User: The target is Cmr5, a CRISPR type III-B protein from Bacillota: MPENIDFNCALLGQGLARECDAKLLTDALSVLQEQGLYAFFLYLKVCGKEPGQKMSDECVHFLERIPKDAPLFSNGRNGAVFQKLQKIAESIDDILFARDLLMQALVYARYHAKAKGGDKL

The starting design is a 93-residue minibinder: MSMRELLENLMRKLEKLYEDAKREGNSRAMASISRLMAKTARMMREGASREDLRRLAELFYEAYEENSSNPKLAQYFLRKYYFWAQQAKLYGR

Backbone model:
């Protein structure tokens, strides 16, 4: 039976919301939507500080595992994210899929961050 | 990217994979890829419904199961199953 990708995106989102505030989540999602996968990781590296590095690491780890038996990023080596991006760029549909999965996860993360913010008022 | 462009891209990739399978004498892969090419070509000629996208994804899953002895090819088929299943979900949105 195929795995439930939406559930995995929701779990990533929940984890990101624990590490990243709503502003970073919103800005990162905007960059991903408007400028794409490469720009997203570059933005996190240049502008995201420690929380941006955590988001980047979590997203790389996610793409190395999802889908379980056919992950979008290569597994088992410490490579710079930009090397992994160069490899996935050989396949337009793999790029589109990775962007879509990370966008879904960030949407979930935004909802979790809003729930936390509301609870703390 | 339009659906037509995605299907054209897929057909070119499947043609290359078919040629590779033929050079290797991999008749199982050739059969799996032939079914995928036939469905893709029909969708290119006639247009693609949501049901067509779902069926294409199912054919990729079948190809994955049929080719477990070739891990790299099986992984490619499984990845395409997830991609096209997502396209079916997003159809009309």
């Amino acid at each position: 039976m195929p795995e439930n990708i939406d559930f995995n995106c929701a779990l990533l989102g929940q984890g990101l919301a624990r590490e990243c505030d709503a502003k970073l989540l919103t800005d990162a999602l905007s960059v991903l939507q408007e400028q794409g996968l490469y720009a997203f990781f570059l933005y996190l590296k240049v502008c995201g500080k420690e929380p941006g590095q955590k988001m980047s690491d979590e997203c790389v780890h996610f793409l190395e595992r999802i889908p379980k038996d056919a992950p979008l990023f290569s597994n088992g080596r410490n490579g710079a994210v930009f090397q992994k991006l160069q490899k996935i760029a050989e396949s337009i549909d793999d790029i589109l899929f990775a962007r879509d999965l990370l966008m879904q996860a960030l949407v979930y993360a935004r909802y979790h961050a809003k729930a936390k913010g509301g609870d703390k008022l | 990217m339009s659906m037509r462009e995605l299907l054209e891209n897929l057909m070119r990739k499947l043609e290359k994979l078919y040629e590779d399978a033929k050079r290797e004498g991999n008749s199982r892969a050739m059969a799996s890829i032939s079914r995928l090419m036939a469905k893709t070509a029909r969708m290119m000629r006639e247009g693609a419904s949501r049901e067509d996208l779902r069926r294409l994804a199912e054919l990729f899953y079948e190809a994955y199961e049929e080719n477990s002895s070739n891990p790299k090819l099986a992984q490619y088929f499984l990845r395409k199953y997830y991609f096209w299943a997502q396209q079916a979900k997003l159809y009309g949105r």

Where do they meet?

Expert: All structures here are modelled, and every effect on binding is a computed judgement of the predicted interface, with nothing measured. The site comprises the target's N-terminal P2, E3 and I5, its loop from P67 to L72, and a helical stretch from I92 to D100.

The binder mainly uses helix 4. Its Q75 and L78 meet the loop, R79 and K80 form salt bridges with the target's aspartates, and Y82, F83 and Q86 gather around the target's F97. Binder Y61 and Y81 lie against the target's P2.

User: What happens to the starting binder with M1Y, Y61L and F83H?

Expert: They are predicted to be severely damaging. Originally, binder M1 touches the target's I92, Y61 touches P2, and F83 rests against D93 and F97. The variant cannot be placed reliably. A polar histidine may be a poor partner for F97, but any of the changes could be responsible.

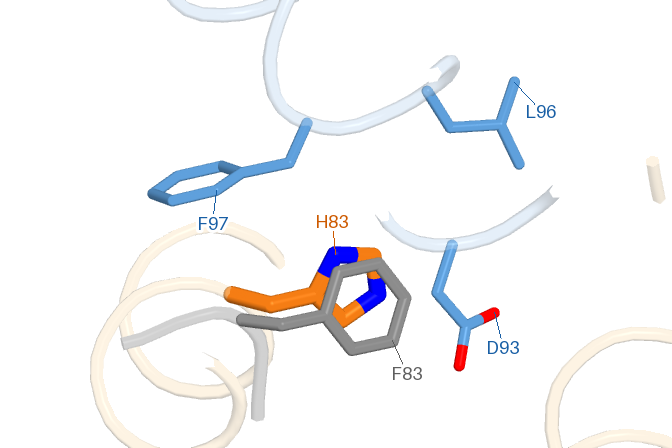
F83H is shown near target D93, L96 and F97, with the old side chain gray, the new one orange and the target's residues blue. The close-ups each come from a single predicted structure, whose polar contacts are dashed; the text follows the consensus of the predictions, so the two can differ.

User: What about M1G with Y64F?

Expert: This pair comes out behind in the prediction. Glycine at the binder's N-terminus gives up the hydrophobic contact with target I92, while position 64 loses its hydroxyl and its faint touch on target D69. Either loss could matter.

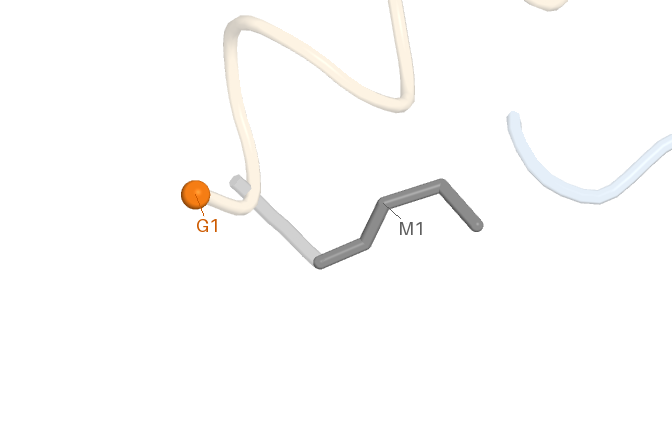
M1G is shown with the old binder laid onto the new pose and no target residue near enough to draw.

User: And K80T with F83D?

Expert: The prediction puts them far behind, with no dependable binding pose. Threonine cannot reproduce K80's salt bridges to target D93 and D94. Aspartate at 83 removes the ring beside target F97 and would bring negative charge near D93, so both changes plausibly hurt.

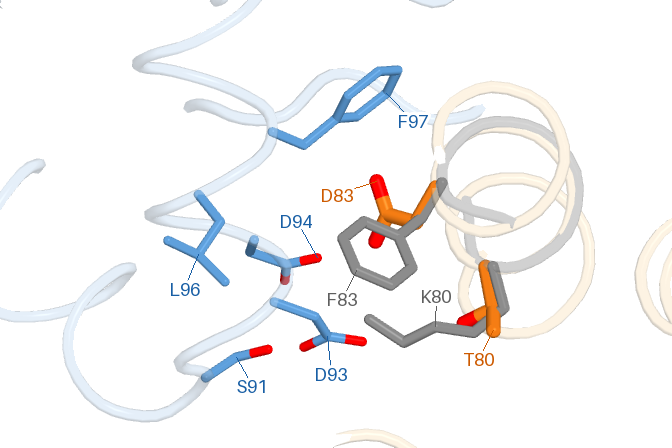
K80T and F83D are laid onto the earlier design's pose, near target D93, D94 and F97.

User: How do Q75M, R79Y and L90I fare?

Expert: They are predicted to be very damaging, and the pose becomes uncertain. Binder Q75 hydrogen-bonds to the backbone of target D69, R79 lies against L72 and pairs with D94, and L90 only grazes D100. Losing the arginine's charge is a reasonable suspect, though it is not tested alone.

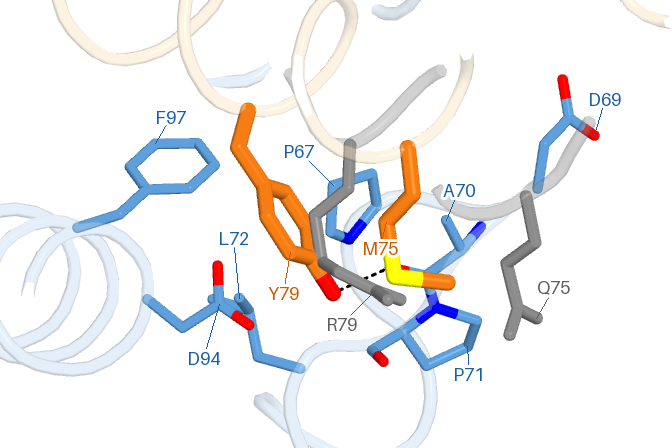
R79Y and Q75M are shown near target D69, A70, L72 and D94.

User: What do Y61K, R79K and F83Y do?

Expert: Together they come out far behind, with no trustworthy placement. Y61K removes a ring from target P2. The others look mild, but lysine lacks arginine's reach and broad charged tip for D94, and tyrosine adds a hydroxyl near D93 and F97. Their separate effects are unknown.

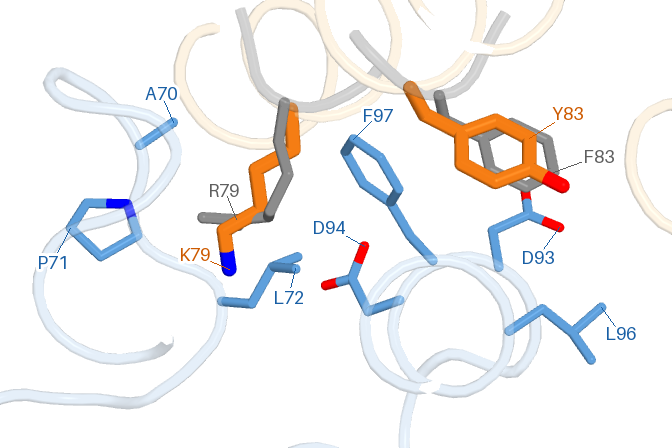
R79K and F83Y are shown near target L72, D93, D94 and F97.

User: How about N9L and Y82N?

Expert: Heavy damage is predicted, and no clear pose emerges. N9, in the binder's helix 1, only brushes target I92. Y82, however, nestles among target P2, E3, I5, P67 and F97 and hydrogen-bonds to E3's backbone. Asparagine is too small to fill that space, making it the likelier cause.

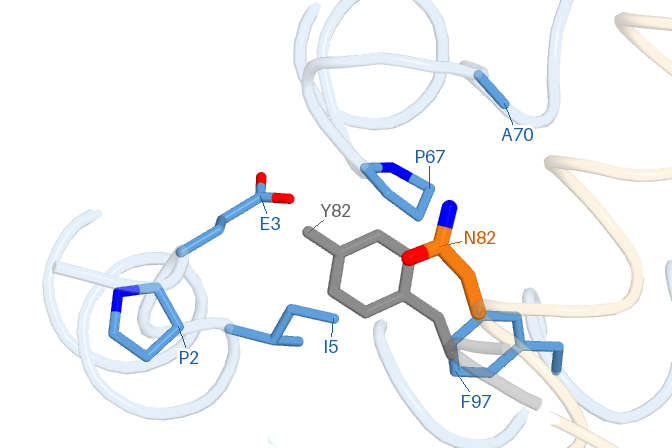
Y82N is shown among target P2, E3, I5, P67 and F97.

User: What is the call on L78Q, R79A and K80M?

Expert: They fall far behind in the prediction, without a settled pose. Binder L78, which leans on target D69 and A70, turns polar. The other changes remove the positive charges facing D93 and D94, probably a serious loss against such an acidic patch.

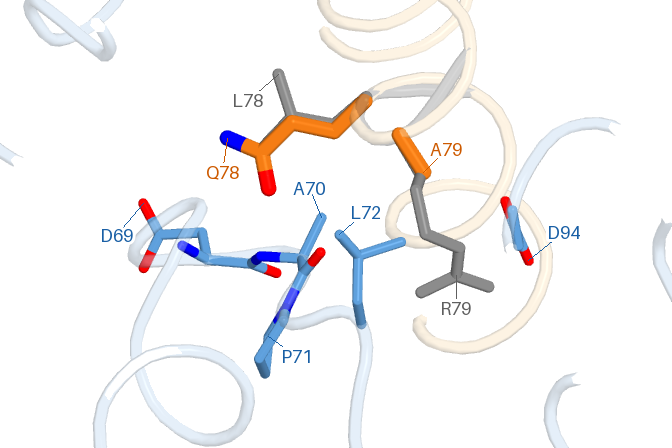
R79A and L78Q are laid onto the earlier design's pose, near target D69, A70, L72 and D94.

User: And L6A with Y61F?

Expert: That combination is predicted to be strongly damaging. Binder position 6 loses a marginal contact with target L96, while F61 still meets P2. The contacts hardly explain so large a drop. Leucine 6 or the tyrosine's hydroxyl might help support the binder's own fold.

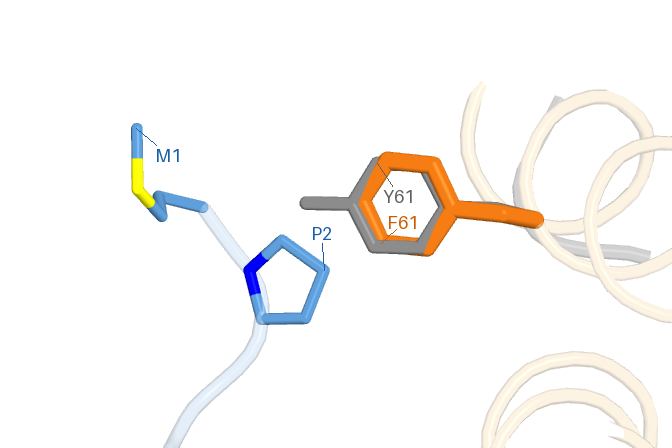
Y61F is shown beside target M1 and P2.

User: What about N9A and K80R?

Expert: These come out far behind in the prediction. Yet binder A9 still skims target I92, R80 keeps the salt bridges to D93 and D94, and R79 gains contact with A70. The contacts do not account for the result, so retaining a salt bridge is no guarantee.

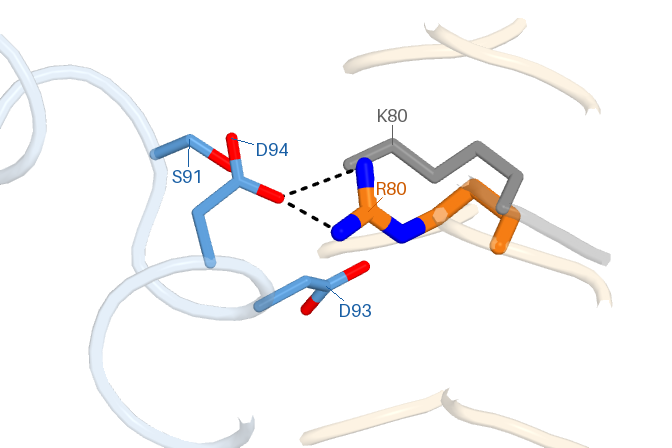
K80R is shown beside target S91, D93 and D94.

User: What follows from Y64M, F83H and L90V?

Expert: A large setback is predicted, with the binder's position left in doubt. Y64 and L90 have only glancing contacts, with target D69 and D100 respectively, whereas F83 sits against D93 and F97. F83H also appears in the first round, which adds suspicion without isolating it.

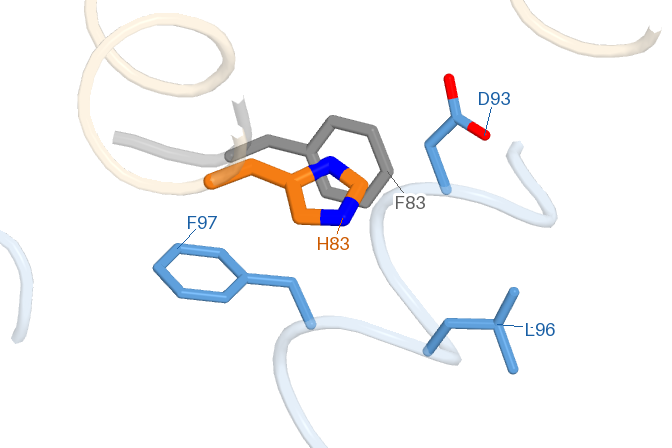
F83H is shown beside target D93, L96 and F97.

User: And L6A with Y61M?

Expert: The pair is predicted to be highly damaging. Binder A6 again loses target L96, and M61 keeps only a tenuous touch on P2. A flat ring generally suits proline better than a flexible chain does, but the earlier L6A variant keeps a ring and also suffers, so L6A could explain both.

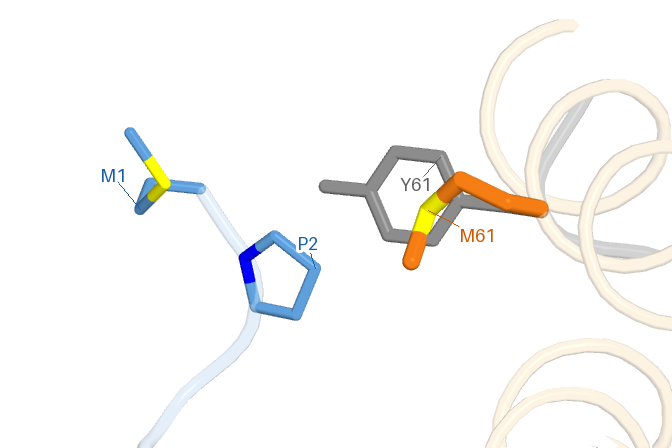
Y61M is shown beside target M1 and P2.

User: How do R35S, L90K and Y91F do?

Expert: They are predicted to be advantageous, and this becomes the running best. Where binder L90 merely grazes target D100, K90 forms a salt bridge with it. Positions 35 and 91 make no lasting target contact before or after. The new charge pair is the most visible explanation, though the others may contribute.

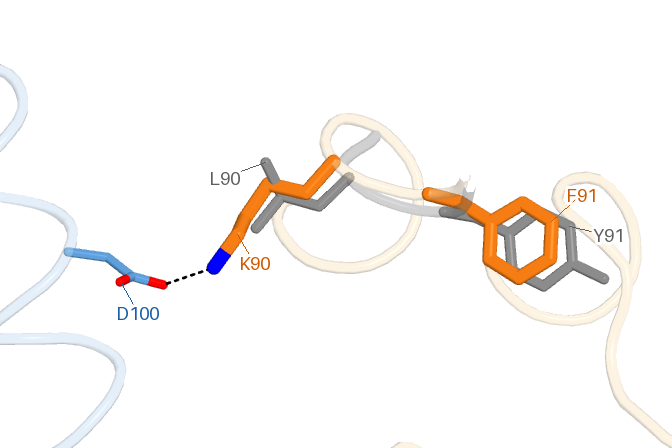
L90K and Y91F are shown with target D100.

User: On that design, what about L6K, L78F and F83Y?

Expert: They land far behind the running best, and the prediction finds no secure pose. Lysine puts charge where L6 brushes the target's hydrophobic L96, phenylalanine adds bulk against D69 and A70, and Y83 adds a hydroxyl near F97. Any of these could disturb the fit.

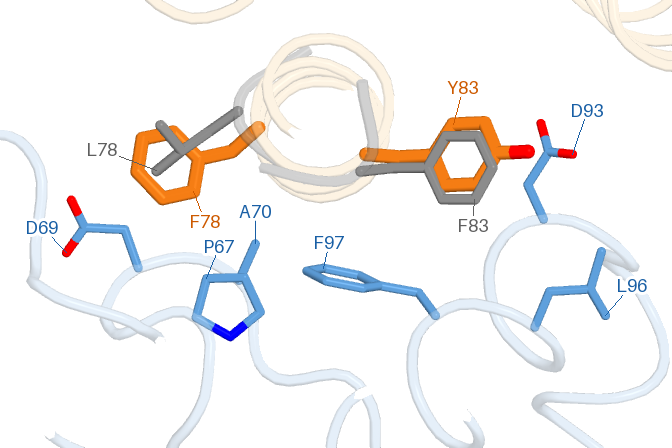
L78F and F83Y are shown near target D69, A70, D93 and F97.

User: What about R54E and Q86H?

Expert: This pair comes out ahead in the prediction and is carried forward. Binder Q86 contacts target F97; H86 keeps that contact and also reaches D100, hydrogen-bonding to it. A ring that can donate a hydrogen bond suits this aromatic and acidic spot. Position 54 stays off the target, though an indirect effect is possible.

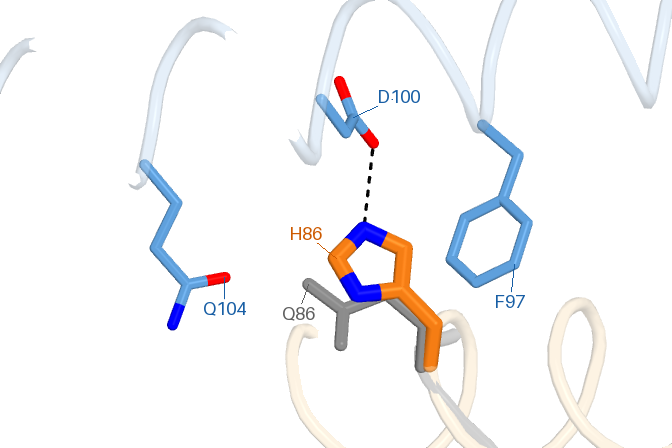
Q86H is shown near target F97, D100 and Q104.

User: And K39M with Q75E?

Expert: The prediction finds them advantageous, so both join the running best. Binder E75 stays against target A70 but loses glutamine's hydrogen bond to the D69 backbone, and position 39 has no stable target contact either way. The contacts leave the gain unexplained, but suggest that this hydrogen bond is dispensable.

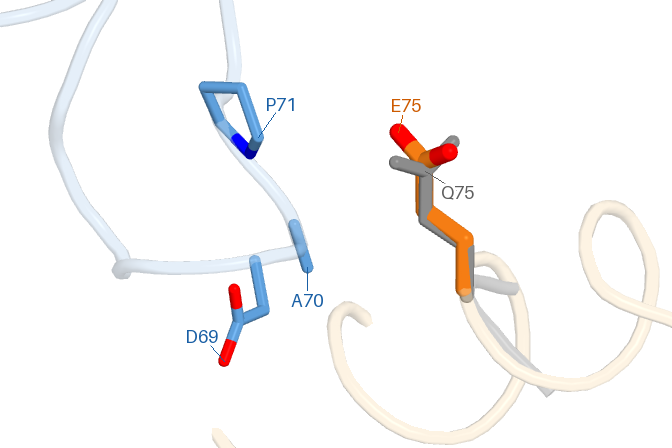
Q75E is shown beside target D69, A70 and P71.

User: What happens with K80H and Y81Q?

Expert: They are predicted to be badly damaging. Binder H80 touches target D93 but loses the salt bridges to D93 and D94, as fits a shorter, mostly neutral side chain. Q81 still meets P2, without a ring. Binder K13 gains a salt bridge to D93 and R79 a hydrogen bond to A70's backbone, apparently without compensating.

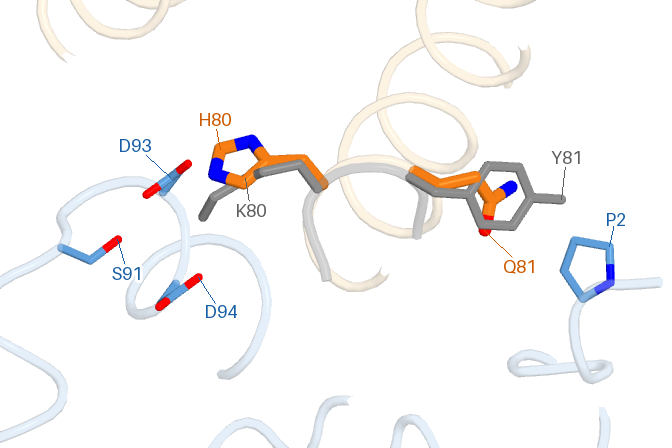
K80H and Y81Q are shown near target P2, D93 and D94.

User: How about L6Y and E75P?

Expert: In the prediction they trail the running best by a wide margin. Binder Y6 makes firmer contact with target L96, but P75 only skims D69 and A70. R79 also loses L72, and K80 its salt bridge to D94. Proline may distort helix 4, or the larger tyrosine may shift the binder.

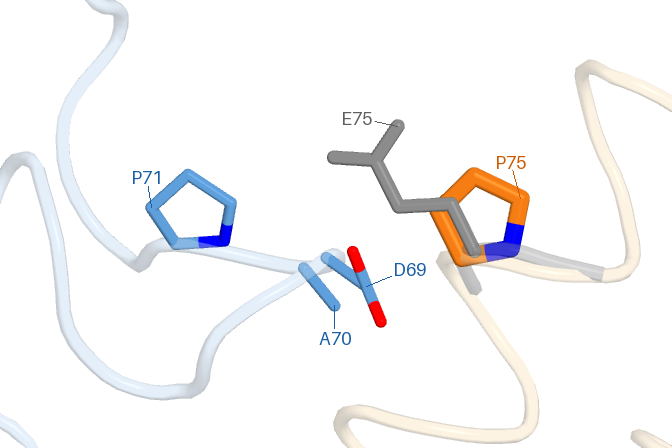
E75P is shown beside target D69, A70 and P71.

User: And M1F, E75D and K90L?

Expert: These come out far behind in the prediction. Binder F1 touches target I92 and L96, as M1 does in the running best. The shorter D75 loses A70, and L90 gives up the D100 salt bridge. Y61 also leaves P2, and R79 leaves L72 and D94, despite new hydrogen bonds from R79 to A70's backbone and Y82 to D69. This is consistent with K90 helping, but does not isolate it.

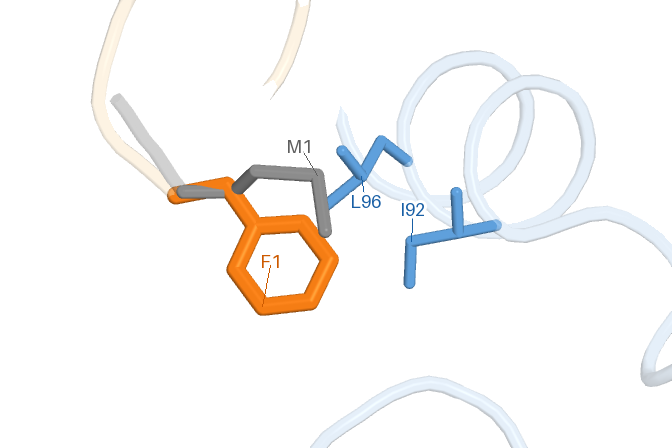
M1F is shown beside target I92 and L96.

User: Which design is best overall?

Expert: The one carrying R35S, K39M, R54E, Q75E, Q86H, L90K and Y91F is predicted to be far ahead of the start, with a confidently modelled interface. Its sequence is: MSMRELLENLMRKLEKLYEDAKREGNSRAMASISSLMAMTARMMREGASREDLERLAELFYEAYEENSSNPKLAEYFLRKYYFWAHQAKKFGR

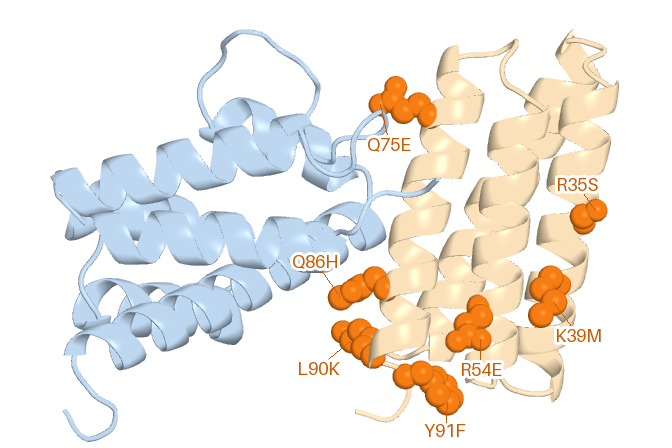
The final complex is shown with the target pale blue, the binder pale orange and side chains that differ from the start as orange spheres.

User: What does this target want from a binder?

Expert: The predictions favor a helix that matches both its acidic and its hydrophobic residues. Binder R79 and K80 supply positive charge to target D93 and D94, while K90 and the hydrogen-bonding H86 engage D100. Y82 provides a large ring between the target's N-terminus, P67 and F97, with F83 also against F97. Around these, Y61 and Y81 cover P2, L78 and E75 rest on A70, and M1 meets I92 and L96.

The predictions argue against removing those charges, shrinking Y82, making position 83 more polar, or placing proline or aspartate at 75. Variants replacing L6 or Y61 also fare poorly, as do those with conservative swaps such as R79K and K80R. Since changes always come in groups, these preferences for individual positions remain inferences.